Fitting a helical minibinder to a TY-Chap domain

A binder for this site must reconcile two kinds of chemistry. On the N-terminal domain of a TY-Chap protein from Arachnia propionica, strands and loops present aromatic rings among acidic and basic side chains. Covering the rings means approaching the charges, and a polar group taken out of water generally needs a new partner. All structures and binding effects here are model predictions, and experiments might show something different.

Target sequence: MTGWREFDPALTQVLVELPDEAVLVVSGRGRLVQFLRGGDRMAVEVSNDSPGDEPRLRDRQWRLADEWAGLWRRDFPRPAGQREAAVIVAETGHVLRNVWGWTGLDGFRYESWVEITRKVFGFFPRSEERRIRWPGLGLPERLHPDRMDE

Starting binder sequence: MSEEEKYLAVNKRLLFLEPYMVYSNGDVEEVVRKLVAELGLDPDSPKAQEMVEHFKAKRERNKEIYKE

A model of the two together, with the target as the first chain:
Amino acid sequence: MTGWREFDPALTQVLVELPDEAVLVVSGRGRLVQFLRGGDRMAVEVSNDSPGDEPRLRDRQWRLADEWAGLWRRDFPRPAGQREAAVIVAETGHVLRNVWGWTGLDGFRYESWVEITRKVFGFFPRSEERRIRWPGLGLPERLHPDRMDE
Amino acid sequence: MSEEEKYLAVNKRLLFLEPYMVYSNGDVEEVVRKLVAELGLDPDSPKAQEMVEHFKAKRERNKEIYKE
């Protein structure tokens, strides 16, 4: 559990600092958790492919984001500071530790970006993804060759 | 909401779903068709099929990114 002790405060700070319209994804071992900051809300989604875990997610106020997908969602107020972000981290941590039963963060990587929808041509909108680095998170970065540096 | 705005919304959701599509072995065509239909668009349209092919290609590239 040493990894969790360092991870929780680091993630809390990232959620405070996450820019508007930015995404953070923490993923590995076939699972993911993702954070989208938009408007006055922060949307959090966690993956689940185990039917046995669904009641535990519902008990903690997670709802299936799309009926046909295994992503479960909670919407939180946009965190104004550390205290509010820590609530989001605690609820997310409950999924990782108590619903998924994970004892550590081995195999997890992070990726973060801001989506810029600027060049809409024809029927497909064109969007750019600008990479955000979070070295304090204590996880290796998952590199996407298509994402641009700032 | 205009038809163009609906396709933009589908595209944005699909981008957010990219890691999920790899980890779940998700059926790209099924997901695109469901998202398109949920907004009242024709899932059999040429635009929907073009979107399917686009995201199928992205998913194949993403498999390498998300391999353990």

The binder has 68 residues and three helices. Helix 1 runs across the target's strands, helix 2 lies against the target's Trp68, and helix 3 reaches from the target's Phe123 and Phe124 to its Arg142–Asp146 loop. Each mutant is made from, and compared with, the best design so far, called the working design.

Following K34S+E50R, the complex is predicted to be about equally stable. The binder's Lys34, in helix 2, rests against the target's Trp68, and its Glu50, in helix 3, against the target's Phe123 and Phe124. Neither replacement keeps a steady contact, and the binder shifts its pose. Both original contacts may be dispensable, though the shift clouds that reading. The starting binder remains the working design.

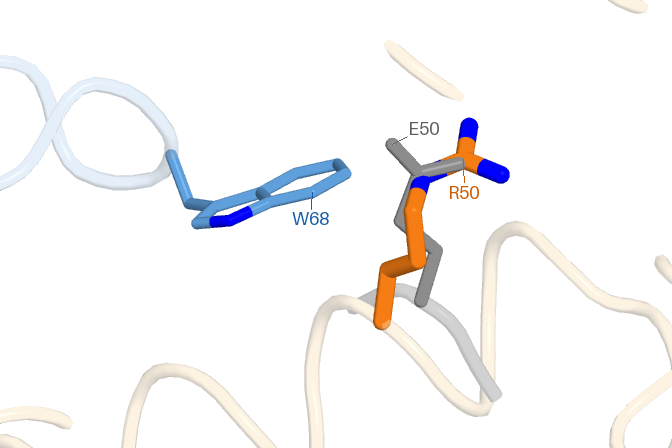
E50R near target Trp68, with the old binder laid onto the new pose, the old side chain gray, the new one orange and target residues blue. Each close-up shows one of several predicted models, with close polar atoms joined by dashes; some don't hold up in repeat predictions, and the text doesn't count them.

The way I read the prediction, E68A is a non-event for binding. The binder's terminal Glu68 lies against the target's Gly28 and hydrogen-bonds to the backbone of Arg29. Alanine only grazes the target's Arg109 and Arg142. A chain end is often mobile and well hydrated, which may explain why its hydrogen bond counts for little. Glu68 stays.

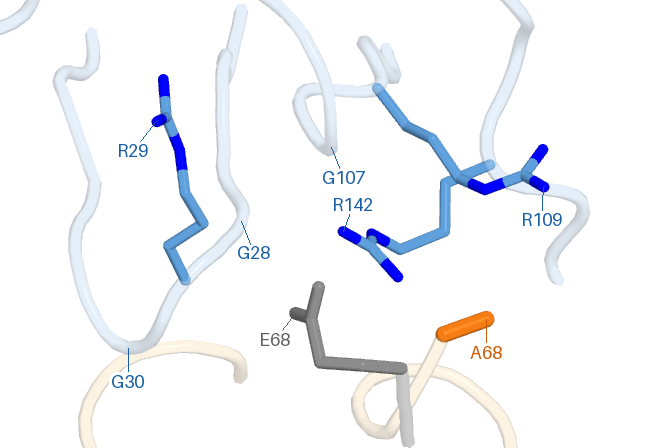
E68A with target Gly28, Arg29, Arg109 and Arg142.

The predicted binding verdict on L15N+K34R is an improvement. In helix 1, the binder's Leu15 only brushes the target's Glu115, Ser127 and Glu129, whereas asparagine settles against Glu129. An amide plausibly suits this polar patch better than a hydrocarbon. The binder's Arg34 covers the target's Trp68 as lysine did, and its Tyr7 gains contact with the target's Pro125. Neither mutation can take sole credit, and both enter the working design.

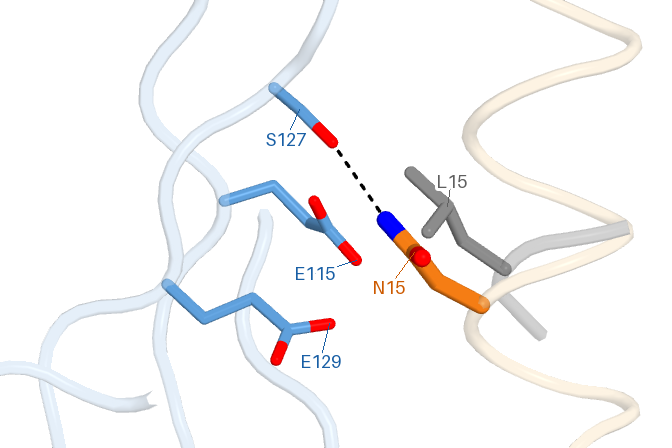
L15N with target Glu115, Ser127 and Glu129.

The binder with L35I+E68K is predicted to fall far short of the working design. Beforehand, the binder's Leu35 leans on the target's Trp68, and its Glu68 now forms a salt bridge with the target's Arg109. The mutant cannot be placed reliably, so its contacts are unknown. Lysine might be repelled by the arginine, or isoleucine, branched close to the backbone, might fit helix 2 poorly. Both are discarded.

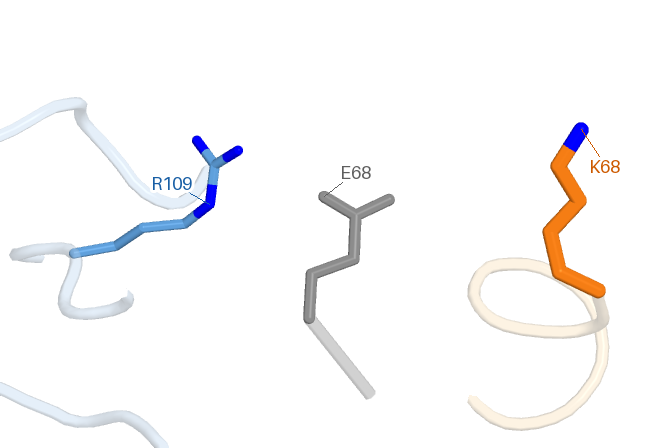
E68K and target Arg109, with the mutant laid onto the earlier design's pose.

When introduced into this binder, N11K+E18T severely impairs predicted binding. In helix 1, Asn11 sits against the target's Arg126 and hydrogen-bonds to Ser127, while the binder's Glu18 hydrogen-bonds to the target's His144. Again, no trustworthy arrangement emerges. A long, positive lysine could be unwelcome beside Arg126, but this pair cannot separate that effect from the threonine's. Neither is kept.

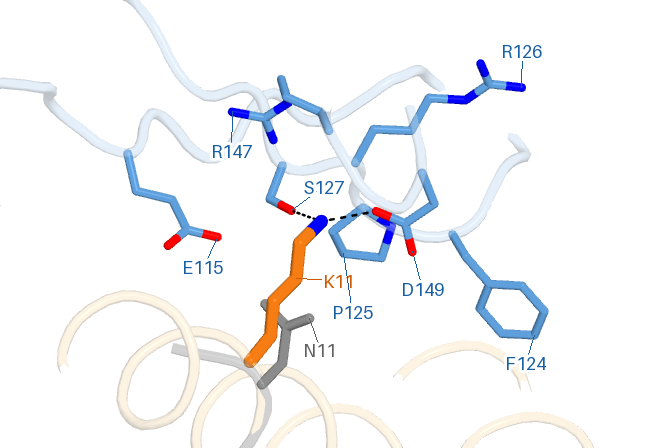
N11K with target residues including Pro125, Arg126 and Ser127.

Per the model, Y23K moves binding downward relative to the working design. The binder's Tyr23, in helix 1, spreads over the target's Ser27, Gly28, Gly30 and Arg31 and hydrogen-bonds to the Gly28 backbone. Lysine merely skims Gly30 and Arg31, and the binder's Tyr20 also loses its hydrogen bond to the target's Gly70. Glycines leave backbone exposed, and a flat ring probably covers it better than a flexible, charged chain. Tyr23 stays.

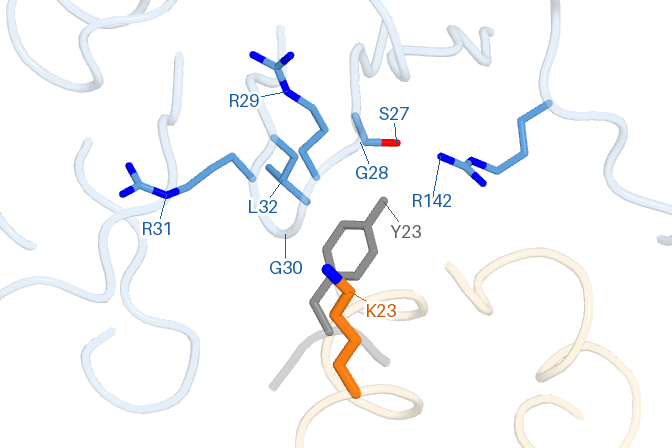
Y23K beside the target stretch from Ser27 to Leu32.

Following F16Q+E68D, the complex is predicted to be more stable. In helix 1, Phe16 touches the target's Val23, Leu36, Trp113 and Glu115, while glutamine keeps only Leu36. At the binder's tail, Asp68 exchanges the salt bridge to the target's Arg109 for one to Arg142, rests on Gly28 and hydrogen-bonds to the Arg29 backbone. The shorter acid may fit better there, or glutamine may be a better neighbor for the target's Glu115. Both mutations are carried forward.

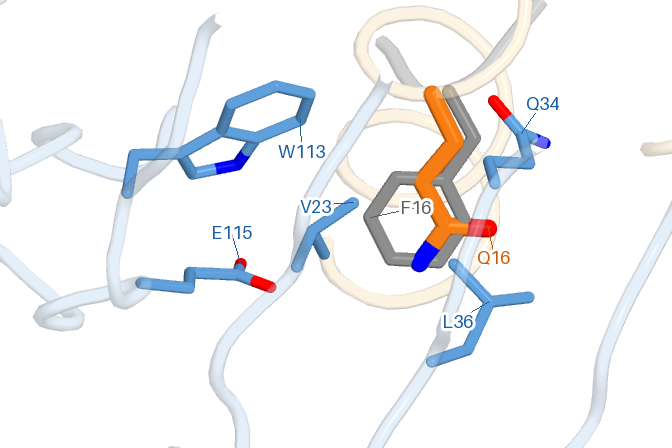
F16Q with target Val23, Leu36, Trp113 and Glu115.

As I see it, E18V is neither a gain nor a loss for predicted binding. The binder's Glu18 hydrogen-bonds to the target's His144 but also sits near the like-charged Glu129. Valine makes no lasting contact, so a lost bond and a relieved repulsion may cancel. This tolerance points toward N11K as the trouble in N11K+E18T, although valine is not threonine and the background has changed. Glu18 is retained.

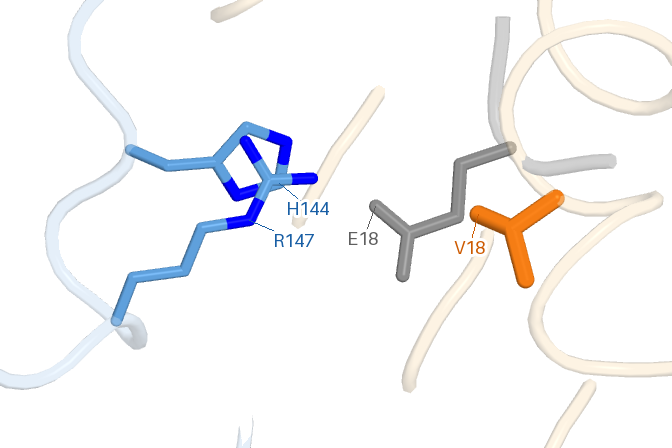
E18V with target His144 and Arg147.

For I65F, the modelled verdict is that binding holds steady. The binder's Ile65, in helix 3, nestles against the target's Arg142, His144 and Pro145 and makes a backbone hydrogen bond to Arg142. Phenylalanine preserves all this and adds the target's Leu143. The loop seems to accept either hydrophobic shape without rewarding extra bulk, and the working design is unchanged.

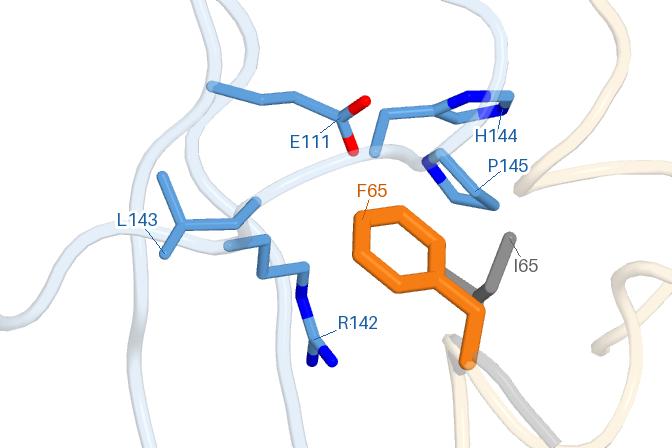
I65F with target Glu111 and Arg142 through Pro145.

The binder with R13Y+I65F is expected to underperform the working design by a wide margin. Arg13, in helix 1, forms salt bridges with the target's Glu45 and Asp66, while tyrosine offers just a hydrogen bond to Asp66. The binder's Phe65 now touches only the target's Leu143 and Pro145, and its Tyr23 loses the bond to the target's Gly28. Since I65F alone is neutral, the likely cause is removing the positive charge from that acidic pair. The mutant is dropped.

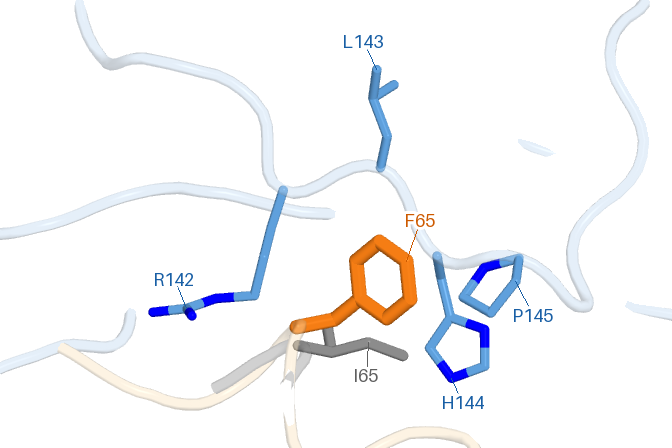
I65F, in the R13Y+I65F mutant, with target Arg142 through Pro145.

Introducing Q16H+D68Y has no clear effect on predicted binding. The binder's His16 keeps glutamine's contact with the target's Leu36 and adds a hydrogen bond to Glu115. The binder's Tyr68 gives up aspartate's salt bridge to the target's Arg142 and its bond to Arg29, making a backbone hydrogen bond to Arg142 instead. Gains and losses may balance, or both positions may be permissive. Gln16 and Asp68 remain.

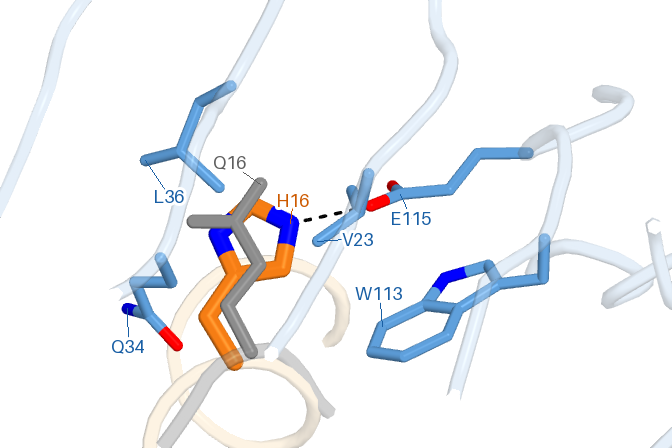
Q16H with target Gln34, Leu36, Trp113 and Glu115.

According to the model, L8V+I65R lowers binding. In helix 1, Leu8 spans the target's Thr117, Pro125 and Arg126, and the shorter valine no longer reaches Arg126. The binder's Arg65 gains a salt bridge with the target's Glu111 and hydrogen bonds to Leu143 and His144, but approaches the like-charged Arg147. Repulsion, the cost of dehydrating arginine or poorer packing by valine could outweigh the new bonds. Neither mutation is adopted.

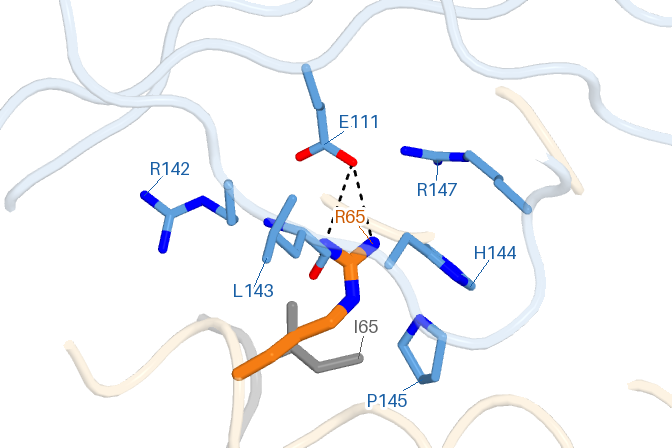
I65R with target Glu111, Arg142, Leu143, His144 and Arg147.

With E38Q, the modelled complex is about as stable as before. The binder's Glu38, in helix 2, lies near the target's Asp66, another negative charge. Glutamine removes that pairing but makes only glancing contact with the target's Asp66 and Trp68. Water may already screen the repulsion, leaving little to recover. Glu38 stays.

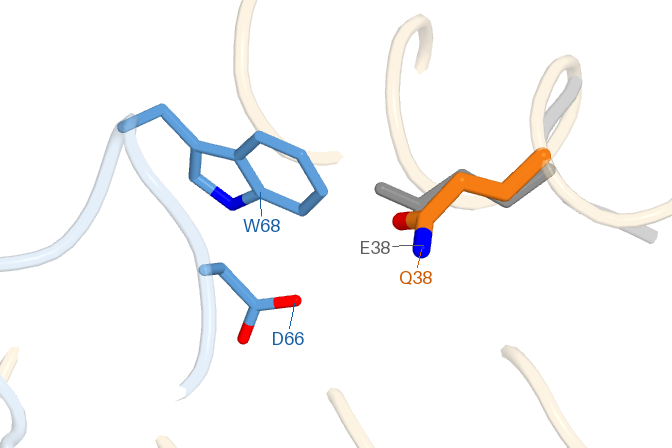
E38Q with target Asp66 and Trp68.

To my eye, K12N+E50L is a non-event for predicted binding. In helix 1, Lys12 forms a salt bridge with the target's Glu21 and lies along Glu115, whereas asparagine hydrogen-bonds to Ser127. The binder's Glu50 touches the target's Phe123 and Phe124 and bonds to the Phe123 backbone, while leucine keeps only Phe124. As with K34S+E50R, the glutamate at position 50 looks replaceable. The working design stands.

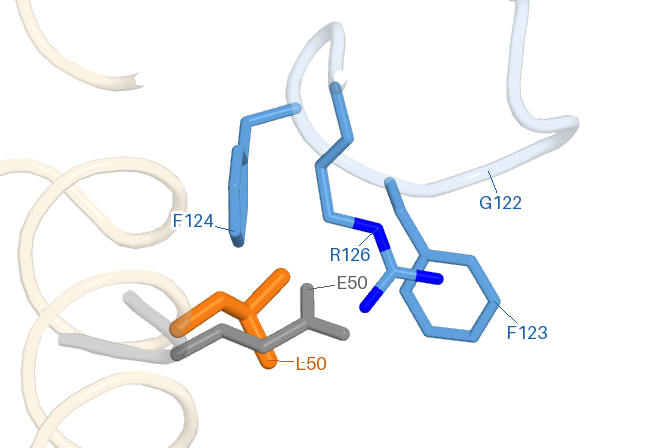
E50L with target Gly122, Phe123, Phe124 and Arg126.

The computed verdict on H54Y is improved binding. The binder's His54, in helix 3, lies against the target's Phe124 and Arg126, and tyrosine keeps the same partners. Its larger ring may cover the phenylalanine better and offer arginine a more favorable aromatic face. Farther along the helix, the binder's Lys58 gains a salt bridge and its Asn62 a hydrogen bond, both with the target's Asp146, so part of the benefit may be indirect. Tyr54 joins the working design.

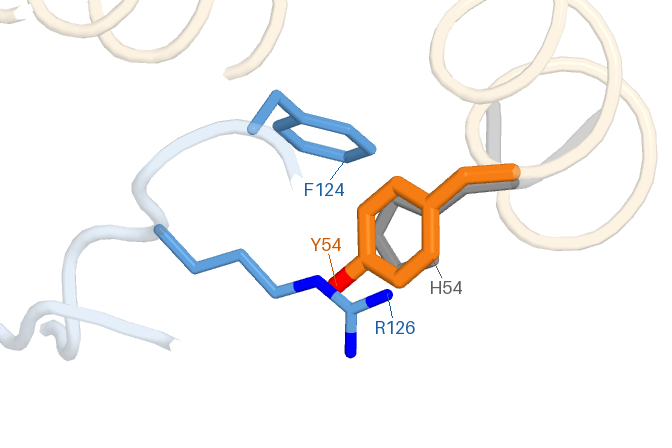
H54Y with target Phe124 and Arg126.

The binder with E4D+Y20F is predicted to underperform the working design. In helix 1, shortening Glu4 to aspartate preserves contact with the target's Pro125 but breaks a salt bridge to Lys119. The binder's Phe20 still touches the target's Ala69 and Leu71 and adds Leu32 and Ser47, yet lacks the hydroxyl with which tyrosine bonds to the Gly70 backbone. Either lost polar link could explain the decline, and both mutations are set aside.

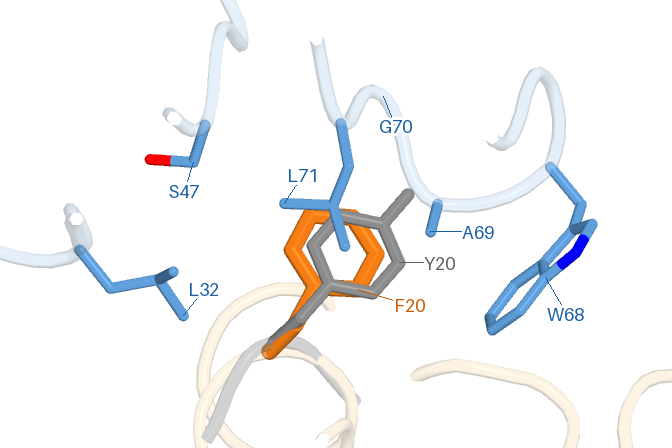
Y20F with target Leu32, Ala69, Gly70 and Leu71.

When introduced into the current working design, Y23K greatly impairs predicted binding. The binder's Tyr23 still covers the target's Ser27, Gly28, Gly30 and Arg31, and this time lysine holds no steady contact at all. The binder's Tyr20 again loses the target's Gly70, and its Leu17 leaves the target's Trp68. Similar disruption in two backgrounds suggests that Tyr23 helps seat this whole end of helix 1, and it is retained.

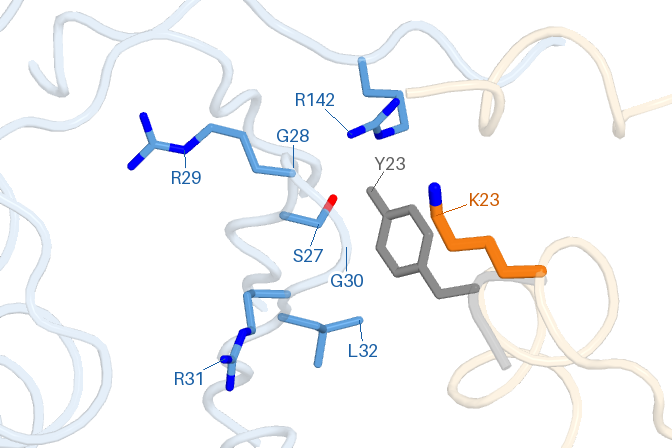
Y23K in the later background, with target Ser27 through Leu32.

The best design overall carries L15N+F16Q+K34R+H54Y+E68D. It is predicted to bind far better than the starting binder, and its interface is modelled with confidence.

Final binder sequence: MSEEEKYLAVNKRLNQLEPYMVYSNGDVEEVVRRLVAELGLDPDSPKAQEMVEYFKAKRERNKEIYKD

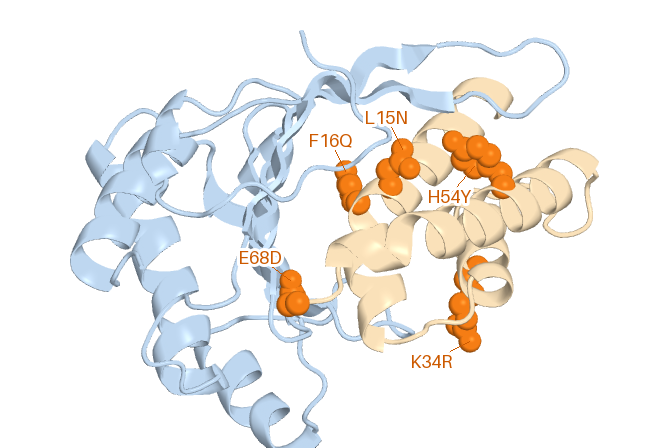
The final complex, with the target pale blue, the binder pale orange and side chains that differ from the start as orange spheres.

For this target, the predictions favor aromatic rings at selected sites, supported by well-placed polar groups. The clearest evidence is for binder Tyr23 over the target's Gly28 turn and binder Tyr54 against the target's Phe124 and Arg126. A positive binder Arg13 between the target's Glu45 and Asp66 also appears important.

With less certainty, since the evidence comes from paired mutations, they favor binder Tyr20 bonding to the target's Gly70, and the small amides of binder Asn11 and Asn15 beside the target's Ser127 and Glu129. Binder Leu8 near the target's Pro125, Leu35 on the target's Trp68 and a hydrophobic residue 65 against the target's Arg142–Pro145 loop are worth preserving. Gln16, Arg34 and Asp68 accompany predicted gains, but their separate worth is unresolved. Binder positions 18, 38, 50 and 68 allow some variety.

The predictions argue against lysine at binder position 23 and against giving up the charge at 13. They also advise caution with positive side chains at binder positions 11, 65 and 68, all near target arginines. Extra contacts alone do not ensure better predicted binding, so each one has to be weighed against the charges around it.